# Minibinder replacements against a Campylobacter serine hydrolase

The target was a serine hydrolase from Campylobacter, possibly a single domain of it.

Target sequence: MQKCVYIVHGYDASPKKHWFPWLKSEIEKSGARAEILAMPTPAHPRLDEWLKTLRESVKFEGEVYLVGHSLGCPTILNFLQSSAASGAVEGVVLVSGLAKPLSDPQFKILDEFMDKGFDFERIKAAAKRRAVVAAKDDYIVPFSFSCELAGQIDAKFYEVQKGGHFLDRDGFTKLDLVYEILEKMMKLKG

Starting binder: MKIKYYLKVDGEFELIAERDKISNSPREILASAGLDDWEDKPWELKAKDENGKLKAQITLRAN

Folding the sequences together gives this model.
Amino acid sequence: MQKCVYIVHGYDASPKKHWFPWLKSEIEKSGARAEILAMPTPAHPRLDEWLKTLRESVKFEGEVYLVGHSLGCPTILNFLQSSAASGAVEGVVLVSGLAKPLSDPQFKILDEFMDKGFDFERIKAAAKRRAVVAAKDDYIVPFSFSCELAGQIDAKFYEVQKGGHFLDRDGFTKLDLVYEILEKMMKLKG
Amino acid sequence: MKIKYYLKVDGEFELIAERDKISNSPREILASAGLDDWEDKPWELKAKDENGKLKAQITLRAN
């Protein structure tokens, strides 16, 4: 069975940032396929454009896994609750995930991704395996937001004492925990 | 400098491994304690240096 992982970056990021290239490489070394999706206008994100990109890029040609970072997480949540995602997503890993707007005014542009709420029952039905990864010292997405999301989607919740926002400037050009969670979901060699 | 790994699954933290440097692979450390199905139950893993300073901590929370 073919396995494909789609990686969705966050606000003002790109496929070349942080741990995304490293994760793609590790997945490909294991024999699965991986794609890091380039979200349109990442410094001025629009929900309808990001969802269109997911819908056009995600191919249900085997087992599908989704990995989100920051704003990529509510993007994935919106995708999962839509009729297009009712198919067969085998697993989702949400890093620095959130499902409600940030209070800091500098992030108000991101509100449309989250301010209408989510159908968490539909999301849970759309993804067989669910994990959330969050750092207790995240300075962008409060840890409590990720903890709340994990409860809402009945996800396995991995907390890291020190990780910041899991950016390259926080020291994260690799993120072994995320790969190893995916490895377990995909039942690859251990 | 040695890094000491302590694991808590059901009871108290137990020393389960020592490494010459910090490892970013929780799977390999957990396997050294015989916890191969680590995603199936809650646990907490702490890494401390020789002076007892916490260097890293990862927790799979109880649901």

Every structure and binding outcome here came from computation rather than experiment.

## Round 1: S25A/P26D

The predicted interface for S25A/P26D was far worse than that of the starting design, which remained the incumbent. The binder's loop residue Ser25 had hydrogen-bonded to the target's Glu180, while Pro26, in binder helix 1, rested on Leu177 and Glu180. The variant could not be placed reliably. Alanine removed the hydroxyl and aspartate brought negative charge to an acidic helix, so either could have been responsible.

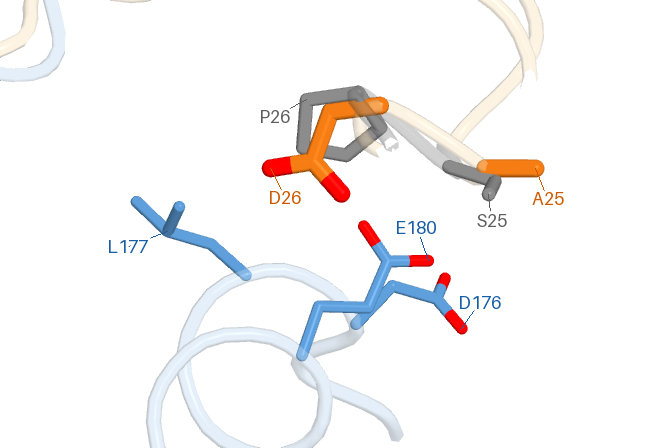
S25A/P26D laid onto the earlier pose near target Asp176, Leu177 and Glu180, with old side chains gray, new ones orange and target residues blue. Only one of the repeated predictions is pictured each time, with dashes for its possible hydrogen bonds; the text follows the consensus of the predictions, so the two can differ.

## Round 2: N24F/P26V

With N24F/P26V, the binder was predicted to bind better, and this variant became the incumbent. Phe24 lay against the target's Asp176, as asparagine had. Val26 kept the contact with Leu177 and exchanged packing on Glu180 for a backbone hydrogen bond to it. Valine has the amide hydrogen that proline lacks, which may explain the gain, although phenylalanine could also have contributed.

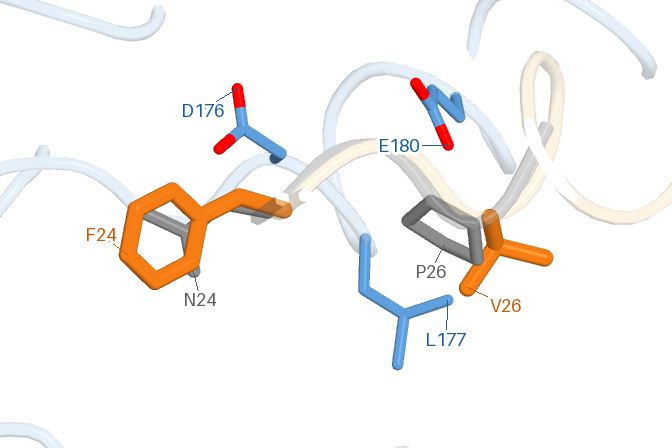
N24F/P26V beside target Asp176, Leu177 and Glu180.

## Round 3: V26H/R61N

V26H/R61N was likely very detrimental to binding and was dropped. Histidine put a polar ring where Val26 had met the target's Leu177. The binder's Arg61, in the loop after strand 4, had paired backbones with the target's Phe157, lain against Phe157 and Glu159, and formed a salt bridge with the latter. Asparagine lacks that reach and charge, but no dependable binding arrangement emerged to show which replacement mattered.

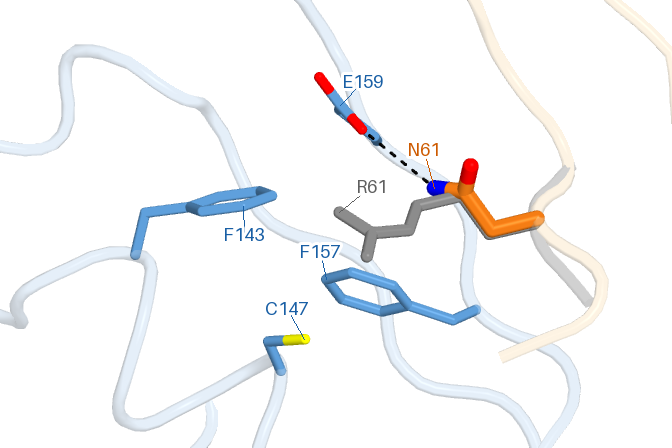
R61N with target Phe143, Cys147, Phe157 and Glu159.

## Round 4: L60Q/N63Q

L60Q/N63Q greatly weakened the modelled interaction and was not kept. Leu60, on binder strand 4, had nestled against the target's Lys156 and Tyr158, and the terminal Asn63 had hydrogen-bonded to the backbone of Ala155. The variant's position was uncertain. A polar amide may have suited the tyrosine ring and lysine's hydrocarbon stem poorly, or the longer side chain at 63 may have misplaced its hydrogen bond.

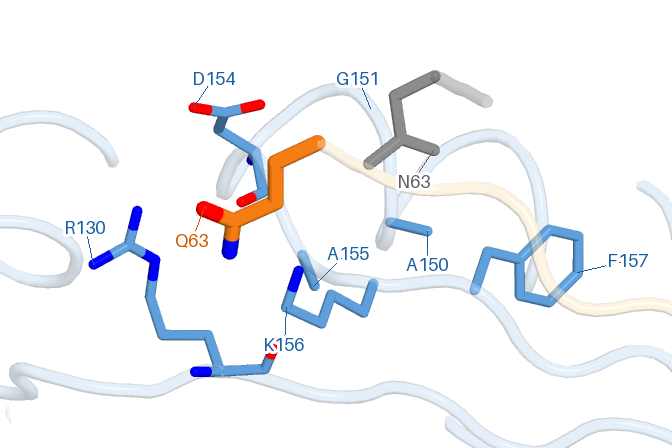
N63Q laid onto the earlier pose near target Asp154, Ala155, Lys156 and Phe157.

## Round 5: W43V/N63Y

The computed interface for W43V/N63Y fell far below the incumbent's, and the pair was discarded. Trp43, on binder strand 3, had only grazed the target's Tyr158, while Asn63 had bonded to Ala155. No trustworthy complex was obtained. Shrinking tryptophan might have loosened the binder's own fold, and tyrosine might have been too bulky to stand in for asparagine.

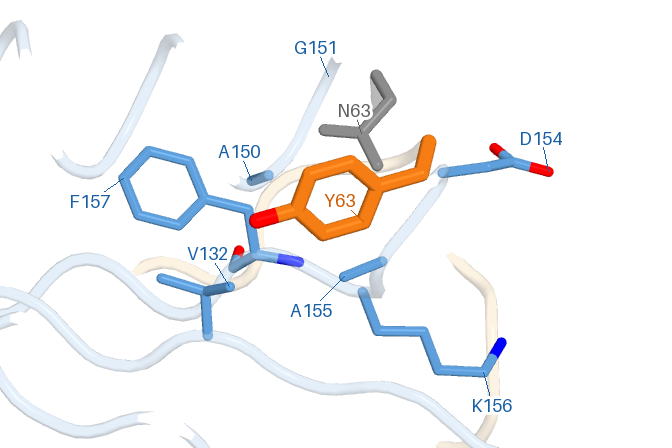
N63Y laid onto the earlier pose near target Ala150, Asp154, Ala155 and Phe157.

## Round 6: Q57S/L60F

As for Q57S/L60F, predicted binding ended up far worse, so the incumbent stood. On binder strand 4, Ser57 preserved the backbone pairing and packing with the target's Gln161, and Phe60 still met Lys156 and Tyr158.

The differences lay in a binder loop. Asp36 lost its backbone hydrogen bond to the target's Lys184, whose salt bridge passed from Glu39 to Asp37. Glu39 also gave up its backbone bond to Lys156 and instead bonded to and leaned on Tyr158. The larger phenylalanine may have displaced this loop, though its effect was not isolated.

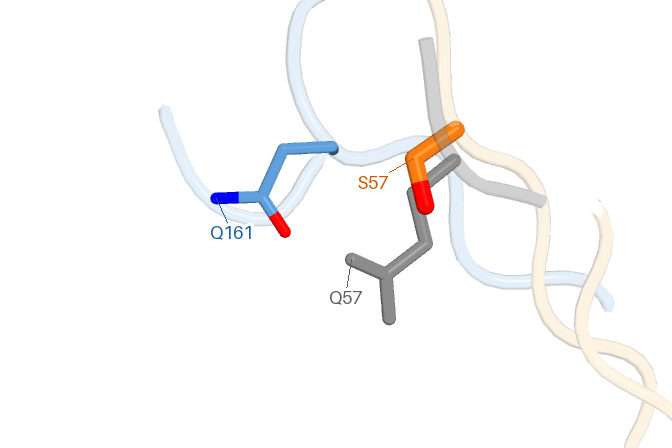
Q57S beside target Gln161.

## Round 7: D37K/T59F

D37K/T59F was expected to be highly detrimental to binding and went no further. The binder's loop residue Asp37 had brushed the target's Lys184, and Thr59 on strand 4 had paired backbones with Glu159 and rested against it. The variant found no convincing placement. Lysine may have repelled Lys184, or phenylalanine may have crowded the paired strands.

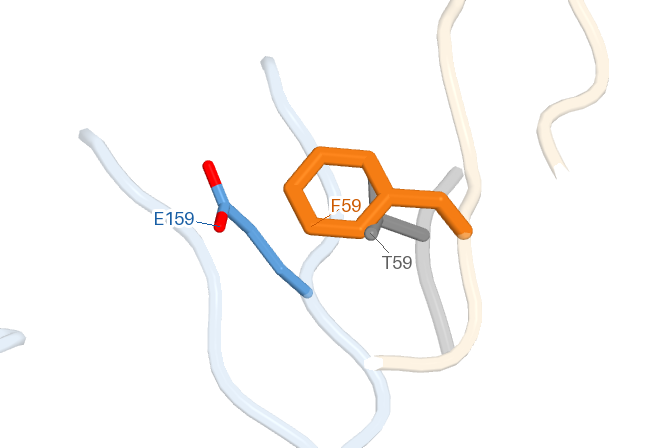
T59F beside target Glu159.

## Round 8: F24I/R27V

F24I/R27V weakened the predicted interaction and was set aside. Ile24 only skimmed the target's Asp176, Leu177 and Glu180, where phenylalanine had sat against Asp176. Arg27, in binder helix 1, had made a backbone hydrogen bond to Glu180, a salt bridge with Glu183, and packing contacts with both and with Gly190. Valine retained only the packing on Glu180. Losing a long, positive side chain on this acidic surface was a plausible cause, alongside the looser fit at 24.

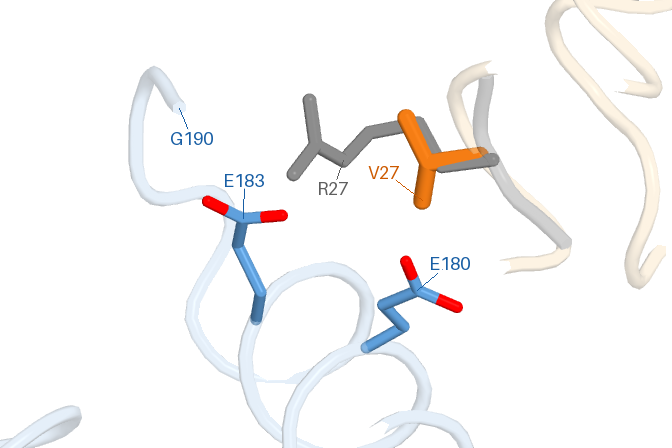
R27V with target Glu180, Glu183 and Gly190.

## Round 9: E39Q/R61M

The modelled interface for E39Q/R61M was worse than that of the incumbent, which stayed in place. The binder's Gln39 lost the salt bridge to the target's Lys184 but still lay against it, kept the backbone bond to Lys156, and added hydrogen bonds to Tyr158 and the Ile181 backbone. Met61 preserved arginine's backbone pairing and packing without the salt bridge to Glu159, and the binder's Thr59 stopped packing there. The new hydrogen bonds apparently did not make up for removing two charges.

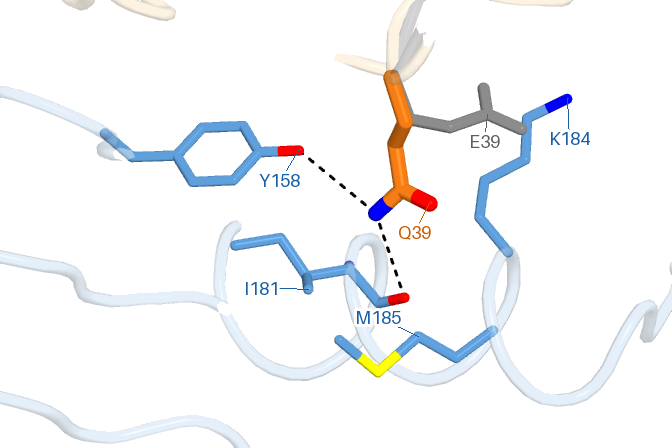
E39Q with target Tyr158, Ile181, Lys184 and Met185.

## Round 10: E39D/D40Q

With E39D/D40Q, computed binding improved, and both loop replacements entered the incumbent. Asp39 still rested on the target's Lys184 but made neither glutamate's salt bridge to it nor the backbone bond to Lys156. Gln40, like the aspartate before it, made only marginal contact with Lys156. These contacts did not explain the gain, but they suggested that the salt bridge from 39 was dispensable.

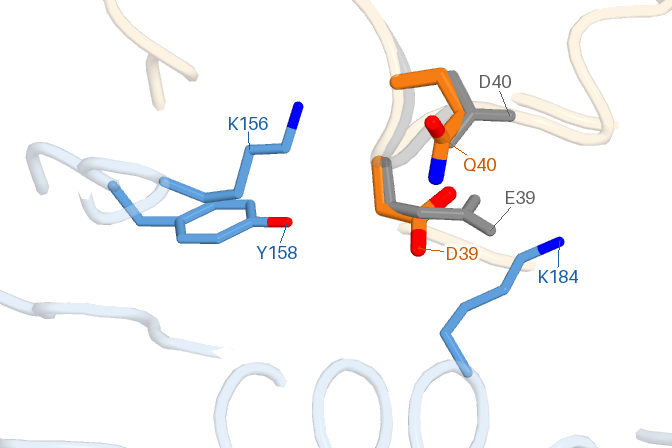
E39D/D40Q with target Lys156, Tyr158 and Lys184.

## Round 11: L60M/A62N

L60M/A62N was likely neutral for binding and was not adopted. Met60 covered the target's Lys156 and Tyr158 as leucine had, consistent with a flexible hydrophobic chain fitting there. In the binder's tail, Asn62 hydrogen-bonded to Lys156 where alanine had no lasting contact, but Asn63 lost the bond it had by then formed with Asp154. The binder's Val26 also regained packing on Leu177. Gains and losses may have cancelled.

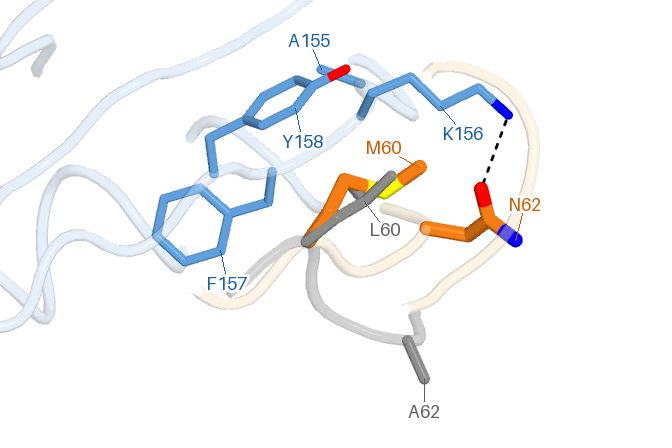
L60M/A62N with target Ala155, Lys156, Phe157 and Tyr158.

## Round 12: K21S/L60V

K21S/L60V weakened the computed interaction, leaving the incumbent unchanged. Binder loop position 21 had no persistent target contact as either lysine or serine. Val60 still touched the target's Lys156 and Tyr158, and the binder's Lys41 gained a backbone hydrogen bond to Lys156. The contacts offered no clear cause, though the shorter valine may have filled the space less well.

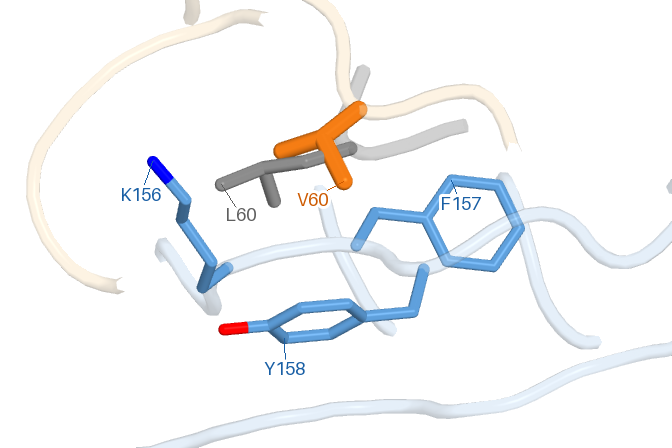
L60V with target Lys156, Phe157 and Tyr158.

## Round 13: D37E/D39S

The predicted interface for D37E/D39S was far poorer than the incumbent's, and neither replacement was retained. Aspartate at 37 had scarcely reached the target's Lys184. Glu37 instead made a backbone hydrogen bond to Tyr158 and pressed against Ile181 and the like-charged Glu180. Ser39 exchanged packing on Lys184 for a backbone bond to Lys156.

Nearby, the binder's Trp38 left the target's Tyr158 and picked up Lys156 and Met185, Asp36 traded its backbone bond to Lys184 for a salt bridge, and Arg27 lost touch with Gly190. Charge repulsion and the shifted tryptophan were both plausible costs.

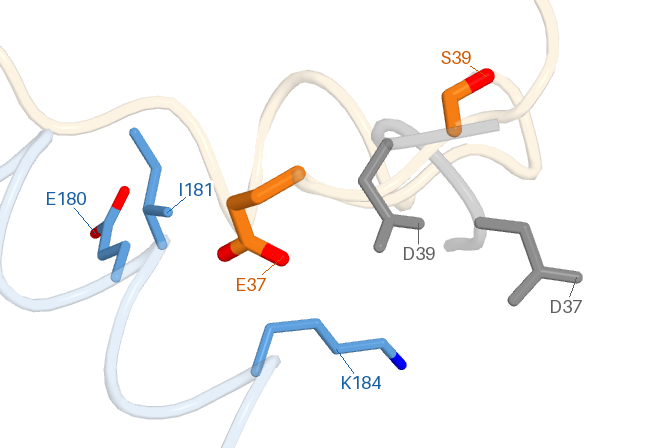
D37E/D39S near target Glu180, Ile181 and Lys184, with the old binder laid onto the new pose.

## Round 14: S25R/N63M

As for S25R/N63M, the binder was expected to bind less well, and the incumbent held. Arg25 lay on the target's Asp176 in place of serine's hydrogen bond to Glu180. Met63 settled against Ala150 and Phe157 in place of asparagine's bond to Asp154. At both sites, packing by a longer chain seemed a poor substitute for a short polar contact, though the two effects could not be separated.

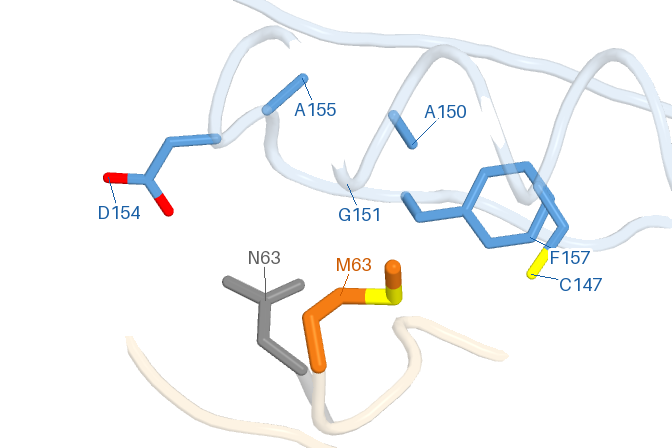
N63M with target Ala150, Asp154, Ala155 and Phe157.

## Round 15: Q40D/T59V

Q40D/T59V was likely detrimental to binding and was passed over. The restored Asp40 remained at the fringe of the target's Lys156, while Val59 kept the backbone pairing with Glu159 and added packing against it. Elsewhere in the binder, Asp39 gained a salt bridge to Lys156 and Arg27 lost contact with Gly190. These changes left the decline unexplained. Together with round 10, it hinted that glutamine suited position 40, but losing threonine's hydroxyl could also have mattered.

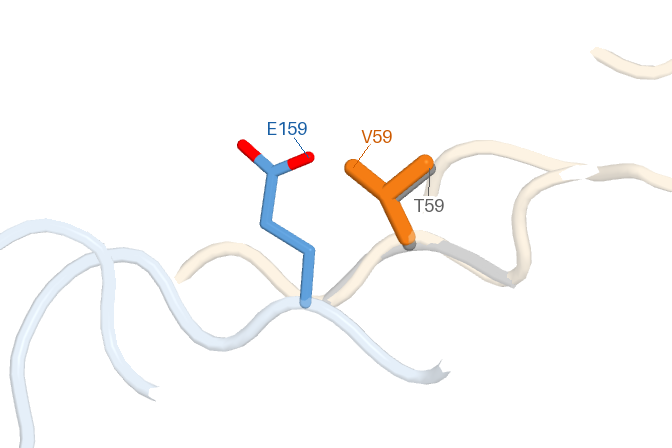
T59V beside target Glu159.

## Round 16: V26L/I58L

V26L/I58L sharply weakened the predicted interaction and was not carried forward. Leu26 kept the backbone hydrogen bond to the target's Glu180. On binder strand 4, Leu58 sat against Leu177, where isoleucine had lightly touched Glu159, Val160 and Leu177. The contacts did not account for so large a drop. Both replacements moved a side-chain branch away from the backbone, which may have disturbed the fit.

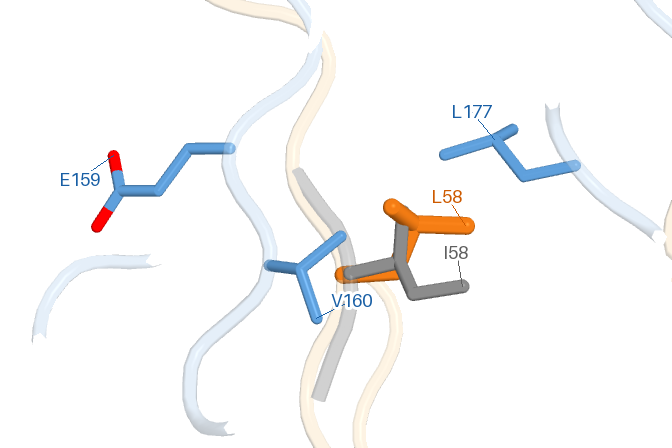
I58L with target Glu159, Val160 and Leu177.

## The final design and what the predictions favored

The best design carried N24F/P26V/E39D/D40Q, from rounds 2 and 10. It was predicted to bind far better than the starting design, with a confidently modelled interface.

Final binder: MKIKYYLKVDGEFELIAERDKISFSVREILASAGLDDWDQKPWELKAKDENGKLKAQITLRAN

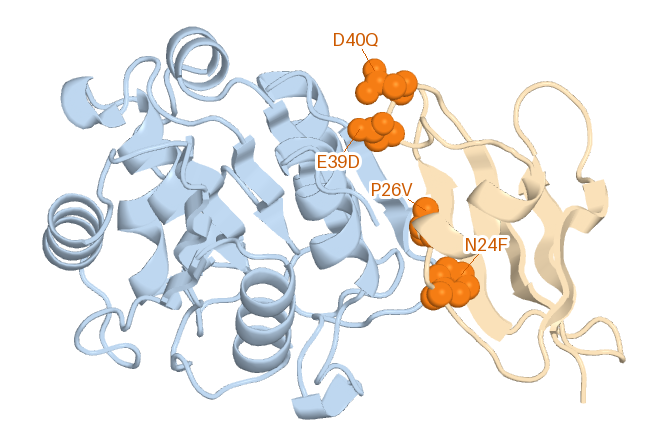
The whole final complex, with the target pale blue, the binder pale orange and side chains that differ from the start as orange spheres.

The predictions favored a binder that engaged both a target strand and the neighboring helix, although paired replacements left each individual preference an inference. Along the strand, the binder's Gln57, Thr59 and Arg61 paired backbones with the target's Gln161, Glu159 and Phe157. Position 60 appeared to need a medium-sized hydrophobic chain, leucine or methionine, against Lys156 and Tyr158. Position 61 suited a long positive chain reaching Glu159, and 63 a short amide near Asp154.

At the target's acidic helix, the favored arrangement was a small hydroxyl at binder position 25 and a compact valine at 26, both bonding to Glu180, with Arg27 forming salt bridges to Glu180 and Glu183. Phenylalanine at 24 accompanied a gain but was not a main contact in the final complex. Trp38, never replaced, lay across the target's Tyr158, Glu180, Ile181 and Lys184, flanked by the binder's Asp36 and Asp39 at Lys184, with neutral Gln40 beyond.

The predictions argued against placing acidic side chains near the target's Glu180, removing either interface arginine, adding bulk at binder positions 26, 59, 60 or 63, and shifting the Trp38 loop. Extra contacts alone were a poor guide, since several variants gained them and were still predicted to bind worse.